# Side-chain swaps in a minibinder against a putative restriction endonuclease

The target was a putative restriction endonuclease domain-containing protein from Streptosporangiales.

Target sequence: MAKTLDRREAKPMSTNHEELEQRYQKTCDQWPDRKVEIINGRIVVRELPTLNHAKAILQLLLQLTPFTTERGWHPVYDVKIFLGVQKDRYRPDLLVVPQSPRMWDDENVYAEETLLVVEVVSPSSRDDDHVTKPENCAIAGVPLYLVIDGFQNIARLLSHPGKKGYQQQHQVTIGEPLDLPEPWKLTIDTGKLLA

Starting binder: NDDEEAEDARKRKVILGEALDAIAEAKNELELKTTIKAVLVFLSFAGRSAKGVDKLVEVVREVLREMGYELDDDGNVHPLN

All the complexes here were modelled, and the binding outcomes drawn from them are predictions rather than measurements.

## The two binder helices and the target's leucines

The first variant, T34E+F42V on the binder's second helix, was predicted to be very harmful. Thr34 had rested against target Thr65, Pro66 and Thr69, while Phe42 had covered target Ala54 and Leu58. The variant could not be placed reliably on the target. Losing a ring over that hydrophobic patch was a plausible cause, though the new charge may have contributed.

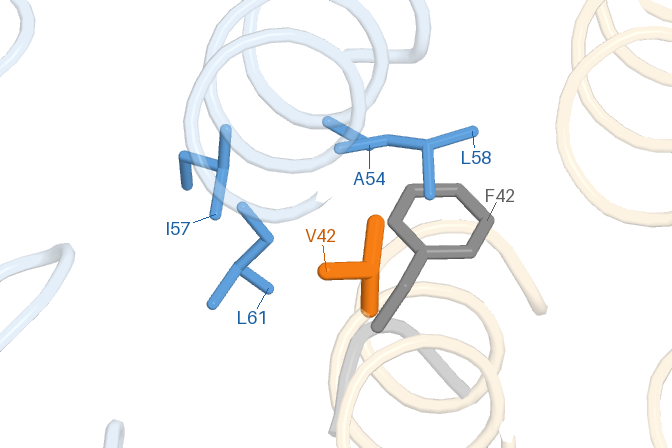
F42V near target Ala54, Ile57, Leu58 and Leu61, with the old side chain gray, the new one orange and target residues blue. Here and below, any dashes link polar atoms that lie close in one sampled model; the text goes by what most predictions agree on, which may be fewer bonds.

I15L, on the first helix, outperformed the start in silico and became the incumbent, the design on which further swaps were made. Ile15 had touched target Leu51, Ala54 and Lys55, and leucine kept the first two. Binder Val14 replaced Lys11 against target Leu51, while contacts with target His53 and Leu58 were lost elsewhere. Leucine generally suits a helix better than β-branched isoleucine, but the contacts themselves did not explain the gain.

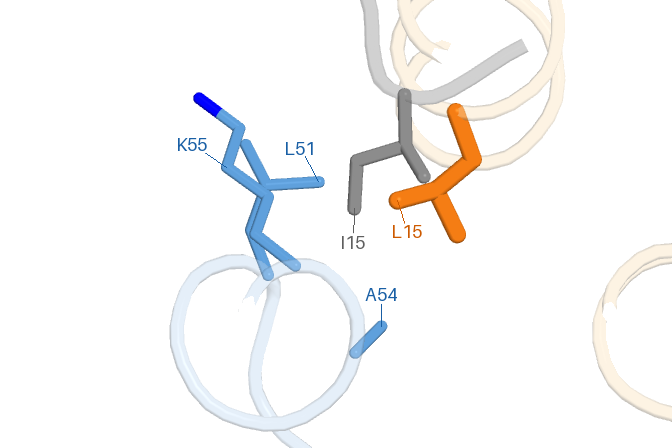
I15L beside target Leu51, Ala54 and Lys55, with the old binder laid onto the new pose.

With K37Q+V41L, predicted affinity was lower. Binder Lys37 had lain along target Thr65 and Thr69, and glutamine traded that for a hydrogen bond to Thr69. Binder Val41 had nestled among target Leu61, Pro75, Val76 and Tyr77, whereas leucine reached only the first two. Both swaps gave up packing, so either could have been responsible.

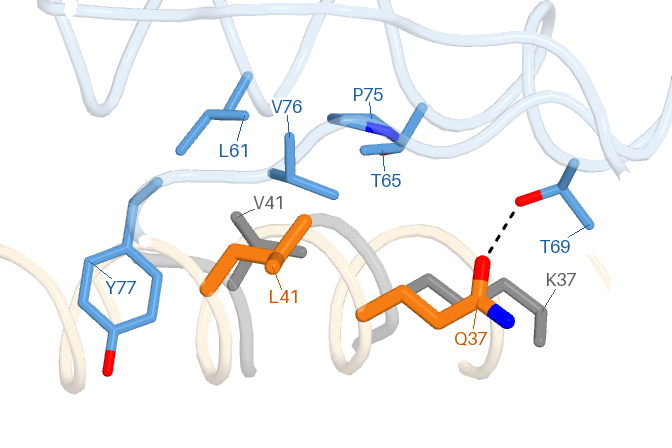
K37Q+V41L with target Leu61, Thr65, Thr69, Pro75, Val76 and Tyr77.

V41L+F42I underperformed badly in silico. No dependable complex emerged to show what replaced the contacts of Val41 around target Leu61, or of Phe42 with target Ala54 and Leu58. Both new side chains were still greasy, which suggested that the middle of the second helix needed a particular shape as well as hydrophobicity.

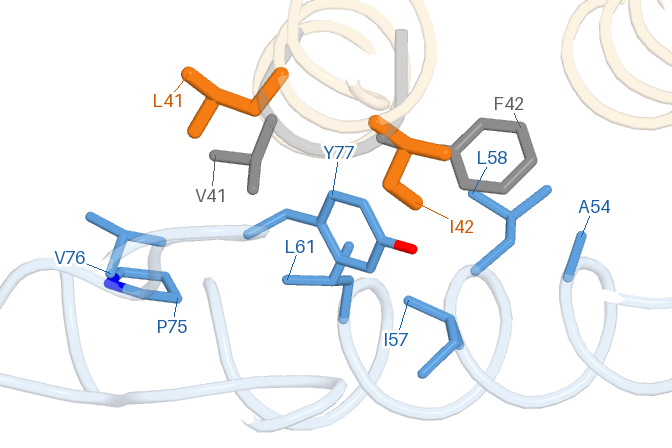
V41L+F42I laid onto the earlier pose, near target Ala54, Leu58, Leu61 and Pro75 to Tyr77.

E18F+F42Y was predicted to be helpful, and both swaps entered the incumbent. Binder Glu18 had formed a salt bridge with target Lys55; phenylalanine gave that up but stayed against the lysine, whose long side chain can accommodate a ring. Tyr42 preserved the aromatic cover over target Ala54 and Leu58. Binder Lys11 also returned to target Leu51, while Leu15 left target Ala54. Neither swap was tested alone, so the credit belonged to the pair.

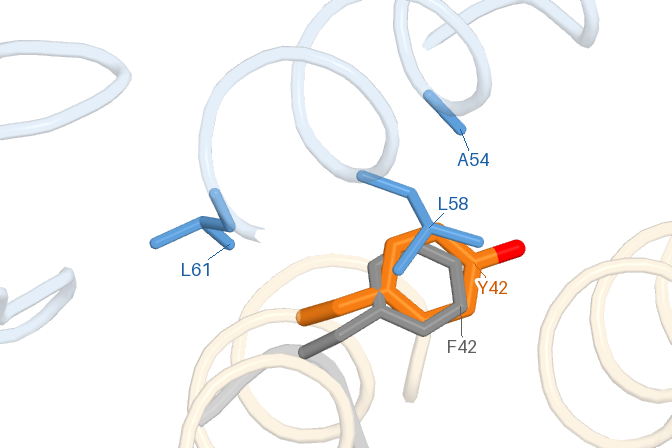
F42Y against target Ala54, Leu58 and Leu61.

## The central patch and its borders

Predicted affinity was far lower for A19M+F45I. Binder position 19 only grazed target Leu58, whether alanine or methionine. Phe45, however, had spanned target Pro49, His53, Ala54, Ile57, Tyr77 and Asp93, and isoleucine retained only Tyr77. The smaller side chain probably left this site underfilled, and a new salt bridge from binder Arg48 to target Asp78 did not rescue the variant.

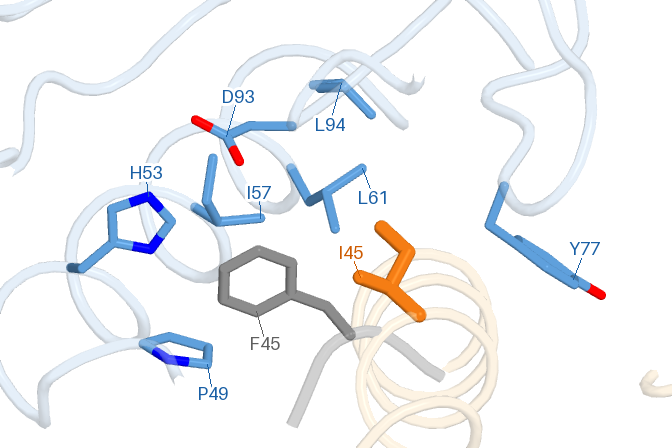
F45I among target Pro49, His53, Ile57, Tyr77 and Asp93.

A19P+T34Y underperformed the incumbent by a wide margin in silico. Tyr34 kept threonine's backbone hydrogen bond to target Thr65, spread over Thr65, Pro66, Thr69 and Glu70, and hydrogen-bonded to that glutamate. Pro19 made firmer contact with target Leu58, yet binder Lys11 and Leu15 both came off target Leu51. Proline lacks the amide hydrogen a helix needs, so distortion of the first helix was a reasonable suspect.

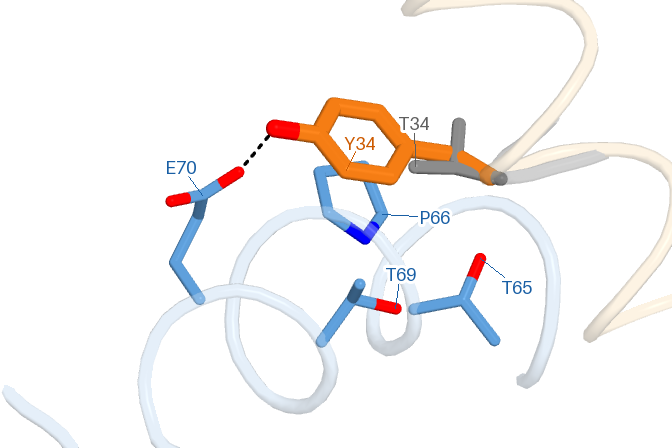
T34Y beside target Thr65, Pro66, Thr69 and Glu70.

The pair F18L+V41T was predicted to be harmful. Leu18 still met target Lys55, as the ring had. Thr41 held on to target Leu61 but lost Pro75 and Val76. Threonine resembles valine with a hydroxyl in place of a methyl, likely a poor trade in this nonpolar spot, although F18L may have shared the blame.

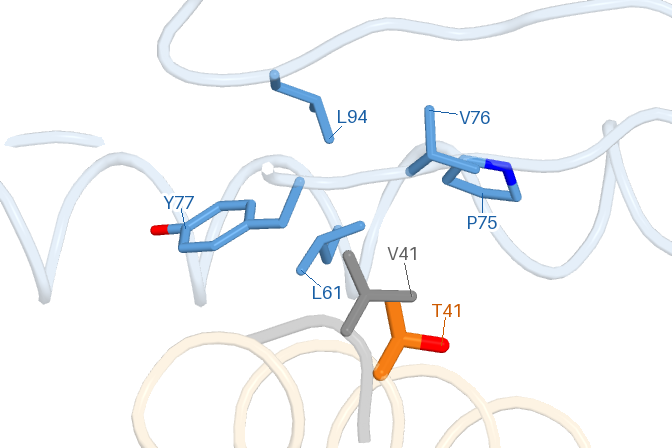
V41T near target Leu61, Pro75, Val76 and Tyr77.

F18I alone gave much lower predicted affinity. Isoleucine kept the contact with target Lys55 and even added Leu58, so local packing did not explain the drop. Farther away, binder Thr34 lost its backbone hydrogen bond to target Thr65, Thr35 left target Leu62, and Val41 left target Val76. A swap on the first helix may thus have shifted how the second sat.

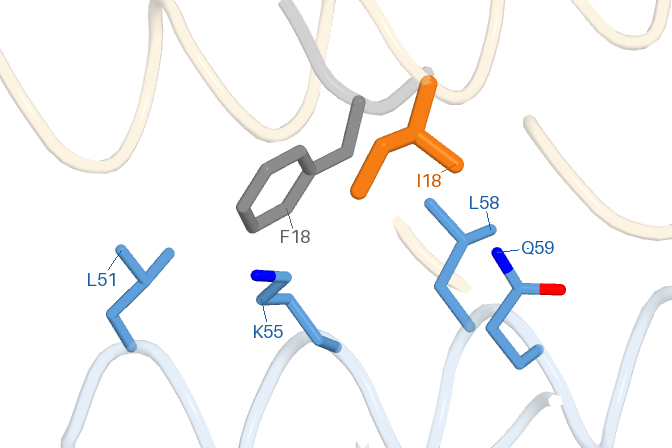
F18I with target Leu51, Lys55, Leu58 and Gln59.

A38Y, on the second helix, was predicted to be severely harmful. The alanine's methyl had been tucked among target Leu61, Leu62 and Thr65, and with tyrosine the model found no convincing way to dock the binder. The two proteins probably came too close here to admit a ring.

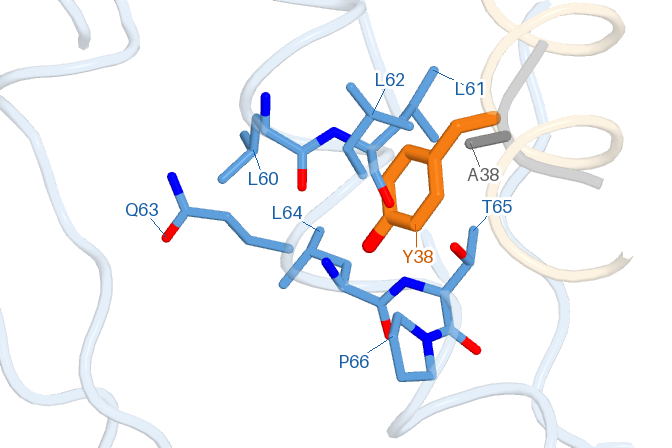
A38Y laid onto the earlier pose, alongside target Leu60 to Pro66.

For F18H+A38S, predicted affinity was far lower. His18 lost the contact with target Lys55 and merely brushed Leu58. Ser38 remained against target Leu61 and Leu62, adding hydrogen bonds to Thr65 and the Leu61 backbone. Such bonds may not repay the cost of stripping water from a hydroxyl, but that effect could not be separated from the histidine's.

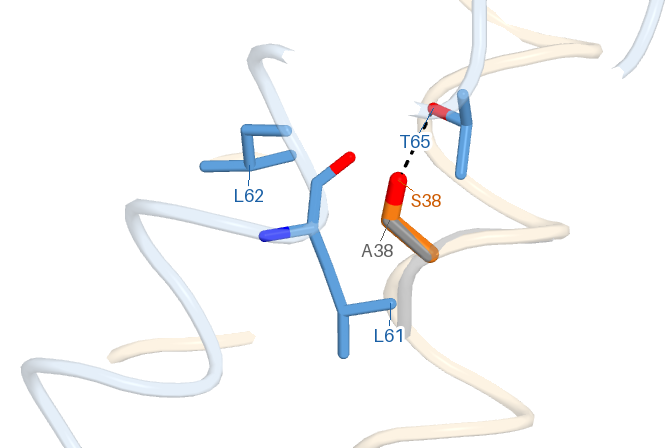
A38S among target Leu61, Leu62 and Thr65.

## The ends of the second helix and the Pro49 loop region

T34Y+S49I outperformed the incumbent in silico and replaced it. Where Thr34 had leaned on target Pro66, tyrosine also covered Thr65, Thr69 and Glu70, keeping the backbone hydrogen bond and adding a bond to Glu70. Binder Ser49 had scarcely reached target Asp33, whereas isoleucine found nonpolar partners in target Pro49 and Ala54. Neighbouring binder Arg48 gained a hydrogen bond to target Tyr77. Either end could have supplied the gain, and the result pointed to proline as the trouble in A19P+T34Y.

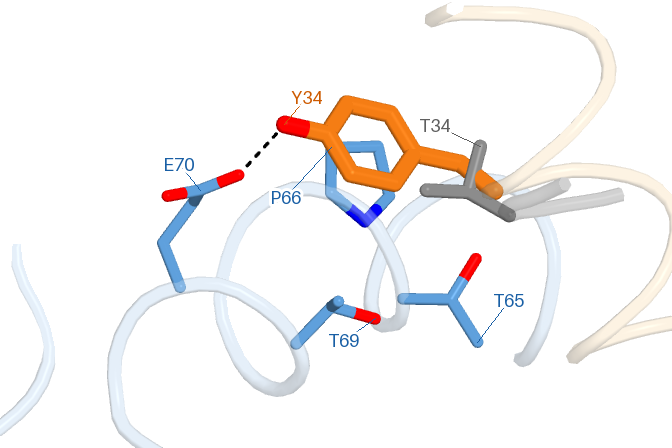
T34Y with target Thr65, Pro66, Thr69 and Glu70.

A19M+I49Y lowered predicted affinity. Met19, like alanine, hardly engaged target Leu58. Tyr49 kept isoleucine's partners and added packing and a hydrogen bond with target His53, but binder Tyr34 lost its hold on target Thr65 and its packing against Glu70. Extra bulk at one end of the helix may have loosened the other.

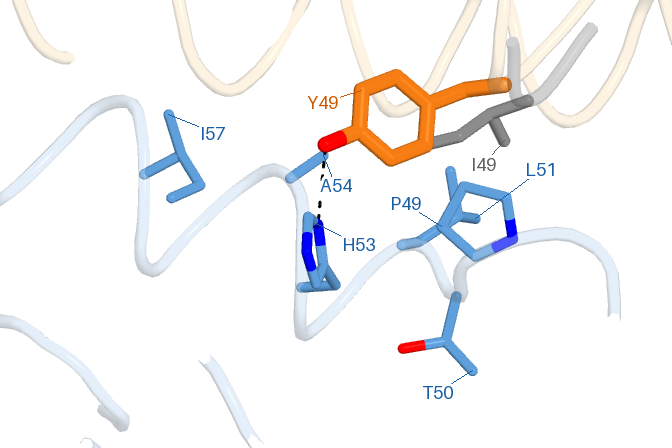
I49Y near target Pro49, Thr50, His53 and Ala54.

L15I+F18S was predicted to be harmless but brought no gain, so the incumbent stayed. Ile15 met target Leu51 as leucine had, and binder Ile49 joined it there. Ser18 gave up target Lys55 and only skimmed Leu58. A ring at position 18 therefore seemed dispensable in this background, and its loss alone was unlikely to explain F18I.

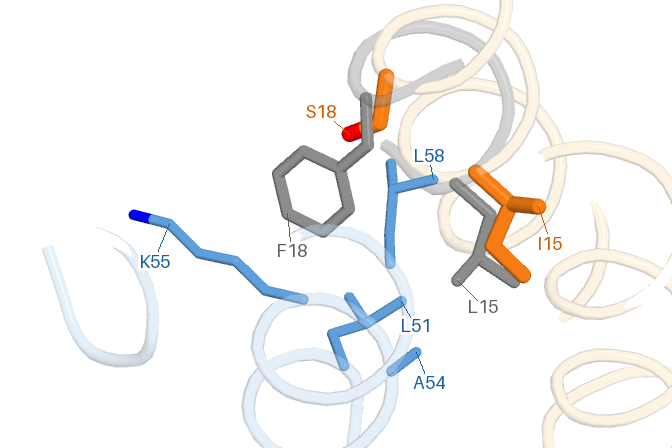
L15I+F18S facing target Leu51, Ala54, Lys55 and Leu58.

In silico, L15S+F45D underperformed drastically. It removed the leucine beside target Leu51 and put a carboxylate where Phe45 had filled the site bounded by target Pro49, Ile57, Tyr77 and Asp93. No trustworthy pose resulted. Burying a short, charged side chain near another aspartate was probably costly.

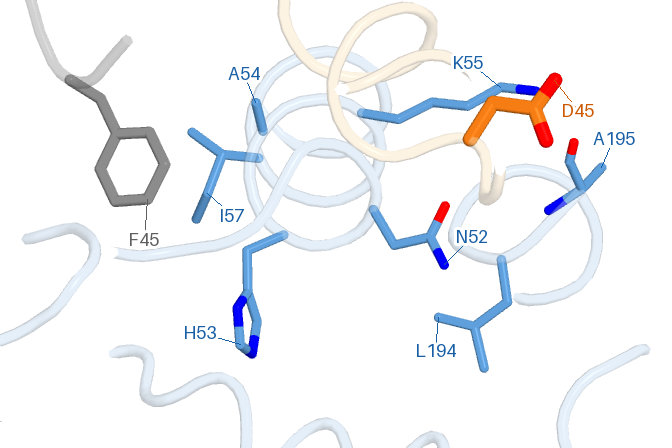
F45D laid onto the earlier pose, near target His53, Ala54, Lys55 and Ile57.

S44L+I49W was predicted to be harmful. Binder Ser44 had been at the fringe of target Tyr77 and Asp78, and leucine made only glancing contact with Tyr77. Trp49 added target Leu48 and Thr50 to Pro49 and Ala54. Those contacts did not account for the decline, though it echoed the variant with tyrosine at this position.

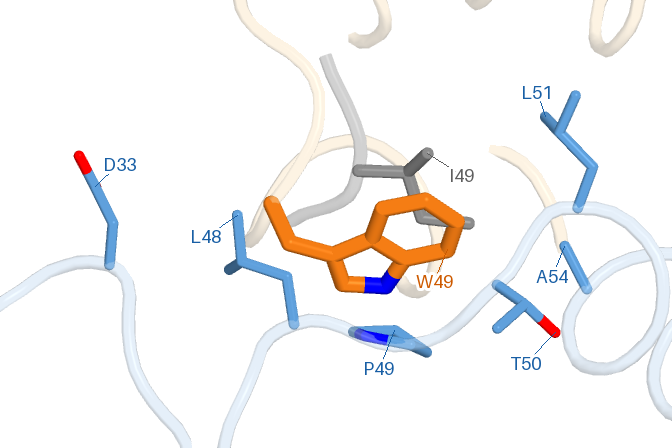
I49W beside target Leu48, Pro49, Thr50 and Ala54.

S44P+I49V left predicted affinity essentially unchanged and was not carried forward. Pro44 settled against target Tyr77, while Val49 kept target Pro49 and exchanged Ala54 for Thr50 and Leu51. A compact aliphatic side chain appeared sufficient beside this loop, and proline was tolerated despite its helical location.

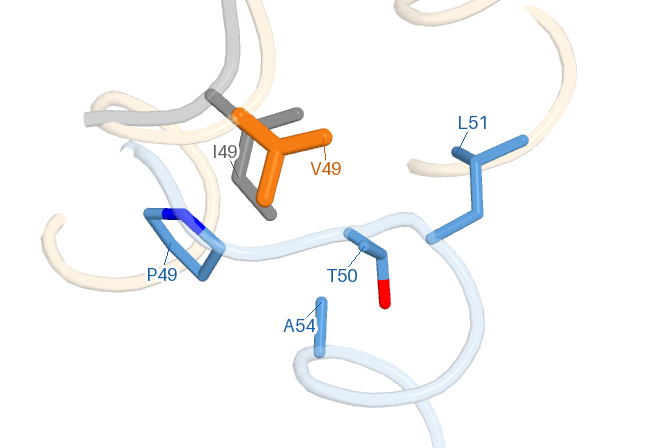
I49V with target Pro49, Thr50, Leu51 and Ala54.

## The whole interface

The best design carried I15L+E18F+T34Y+F42Y+S49I. Its interface was modelled with confidence, and its predicted affinity was far higher than that of the start.

Final binder: NDDEEAEDARKRKVLLGFALDAIAEAKNELELKYTIKAVLVYLSFAGRIAKGVDKLVEVVREVLREMGYELDDDGNVHPLN

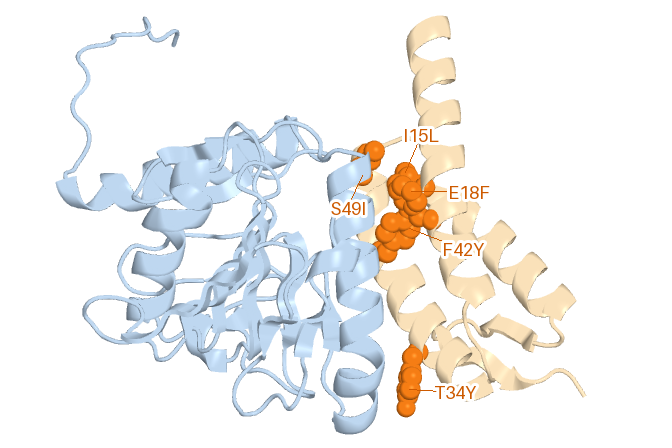
The final complex, with the target pale blue, the binder pale orange and side chains that differ from the start as orange spheres.

The predictions favored a closely fitted, largely hydrophobic face on the binder's second helix. That meant tiny Ala38 against target Leu61 and Leu62, Val41 by target Pro75 and Val76, an aromatic residue at 42 over target Ala54 and Leu58, and Phe45 in the site around target Ile57 and Tyr77. At the ends, they favored Tyr34 reaching target Glu70, together with isoleucine or valine at 49. On the first helix, an aliphatic residue at 15 suited target Leu51, while position 18 followed no simple rule: phenylalanine and serine both appeared in well-ranked variants, but isoleucine was strongly disfavored.

The other clear thing to avoid was bulk at binder position 38. Judging only from paired swaps, the predictions also argued against losing the rings at 42 or 45, serine at 38, leucine or threonine at 41, proline at 19, and large aromatics at 49.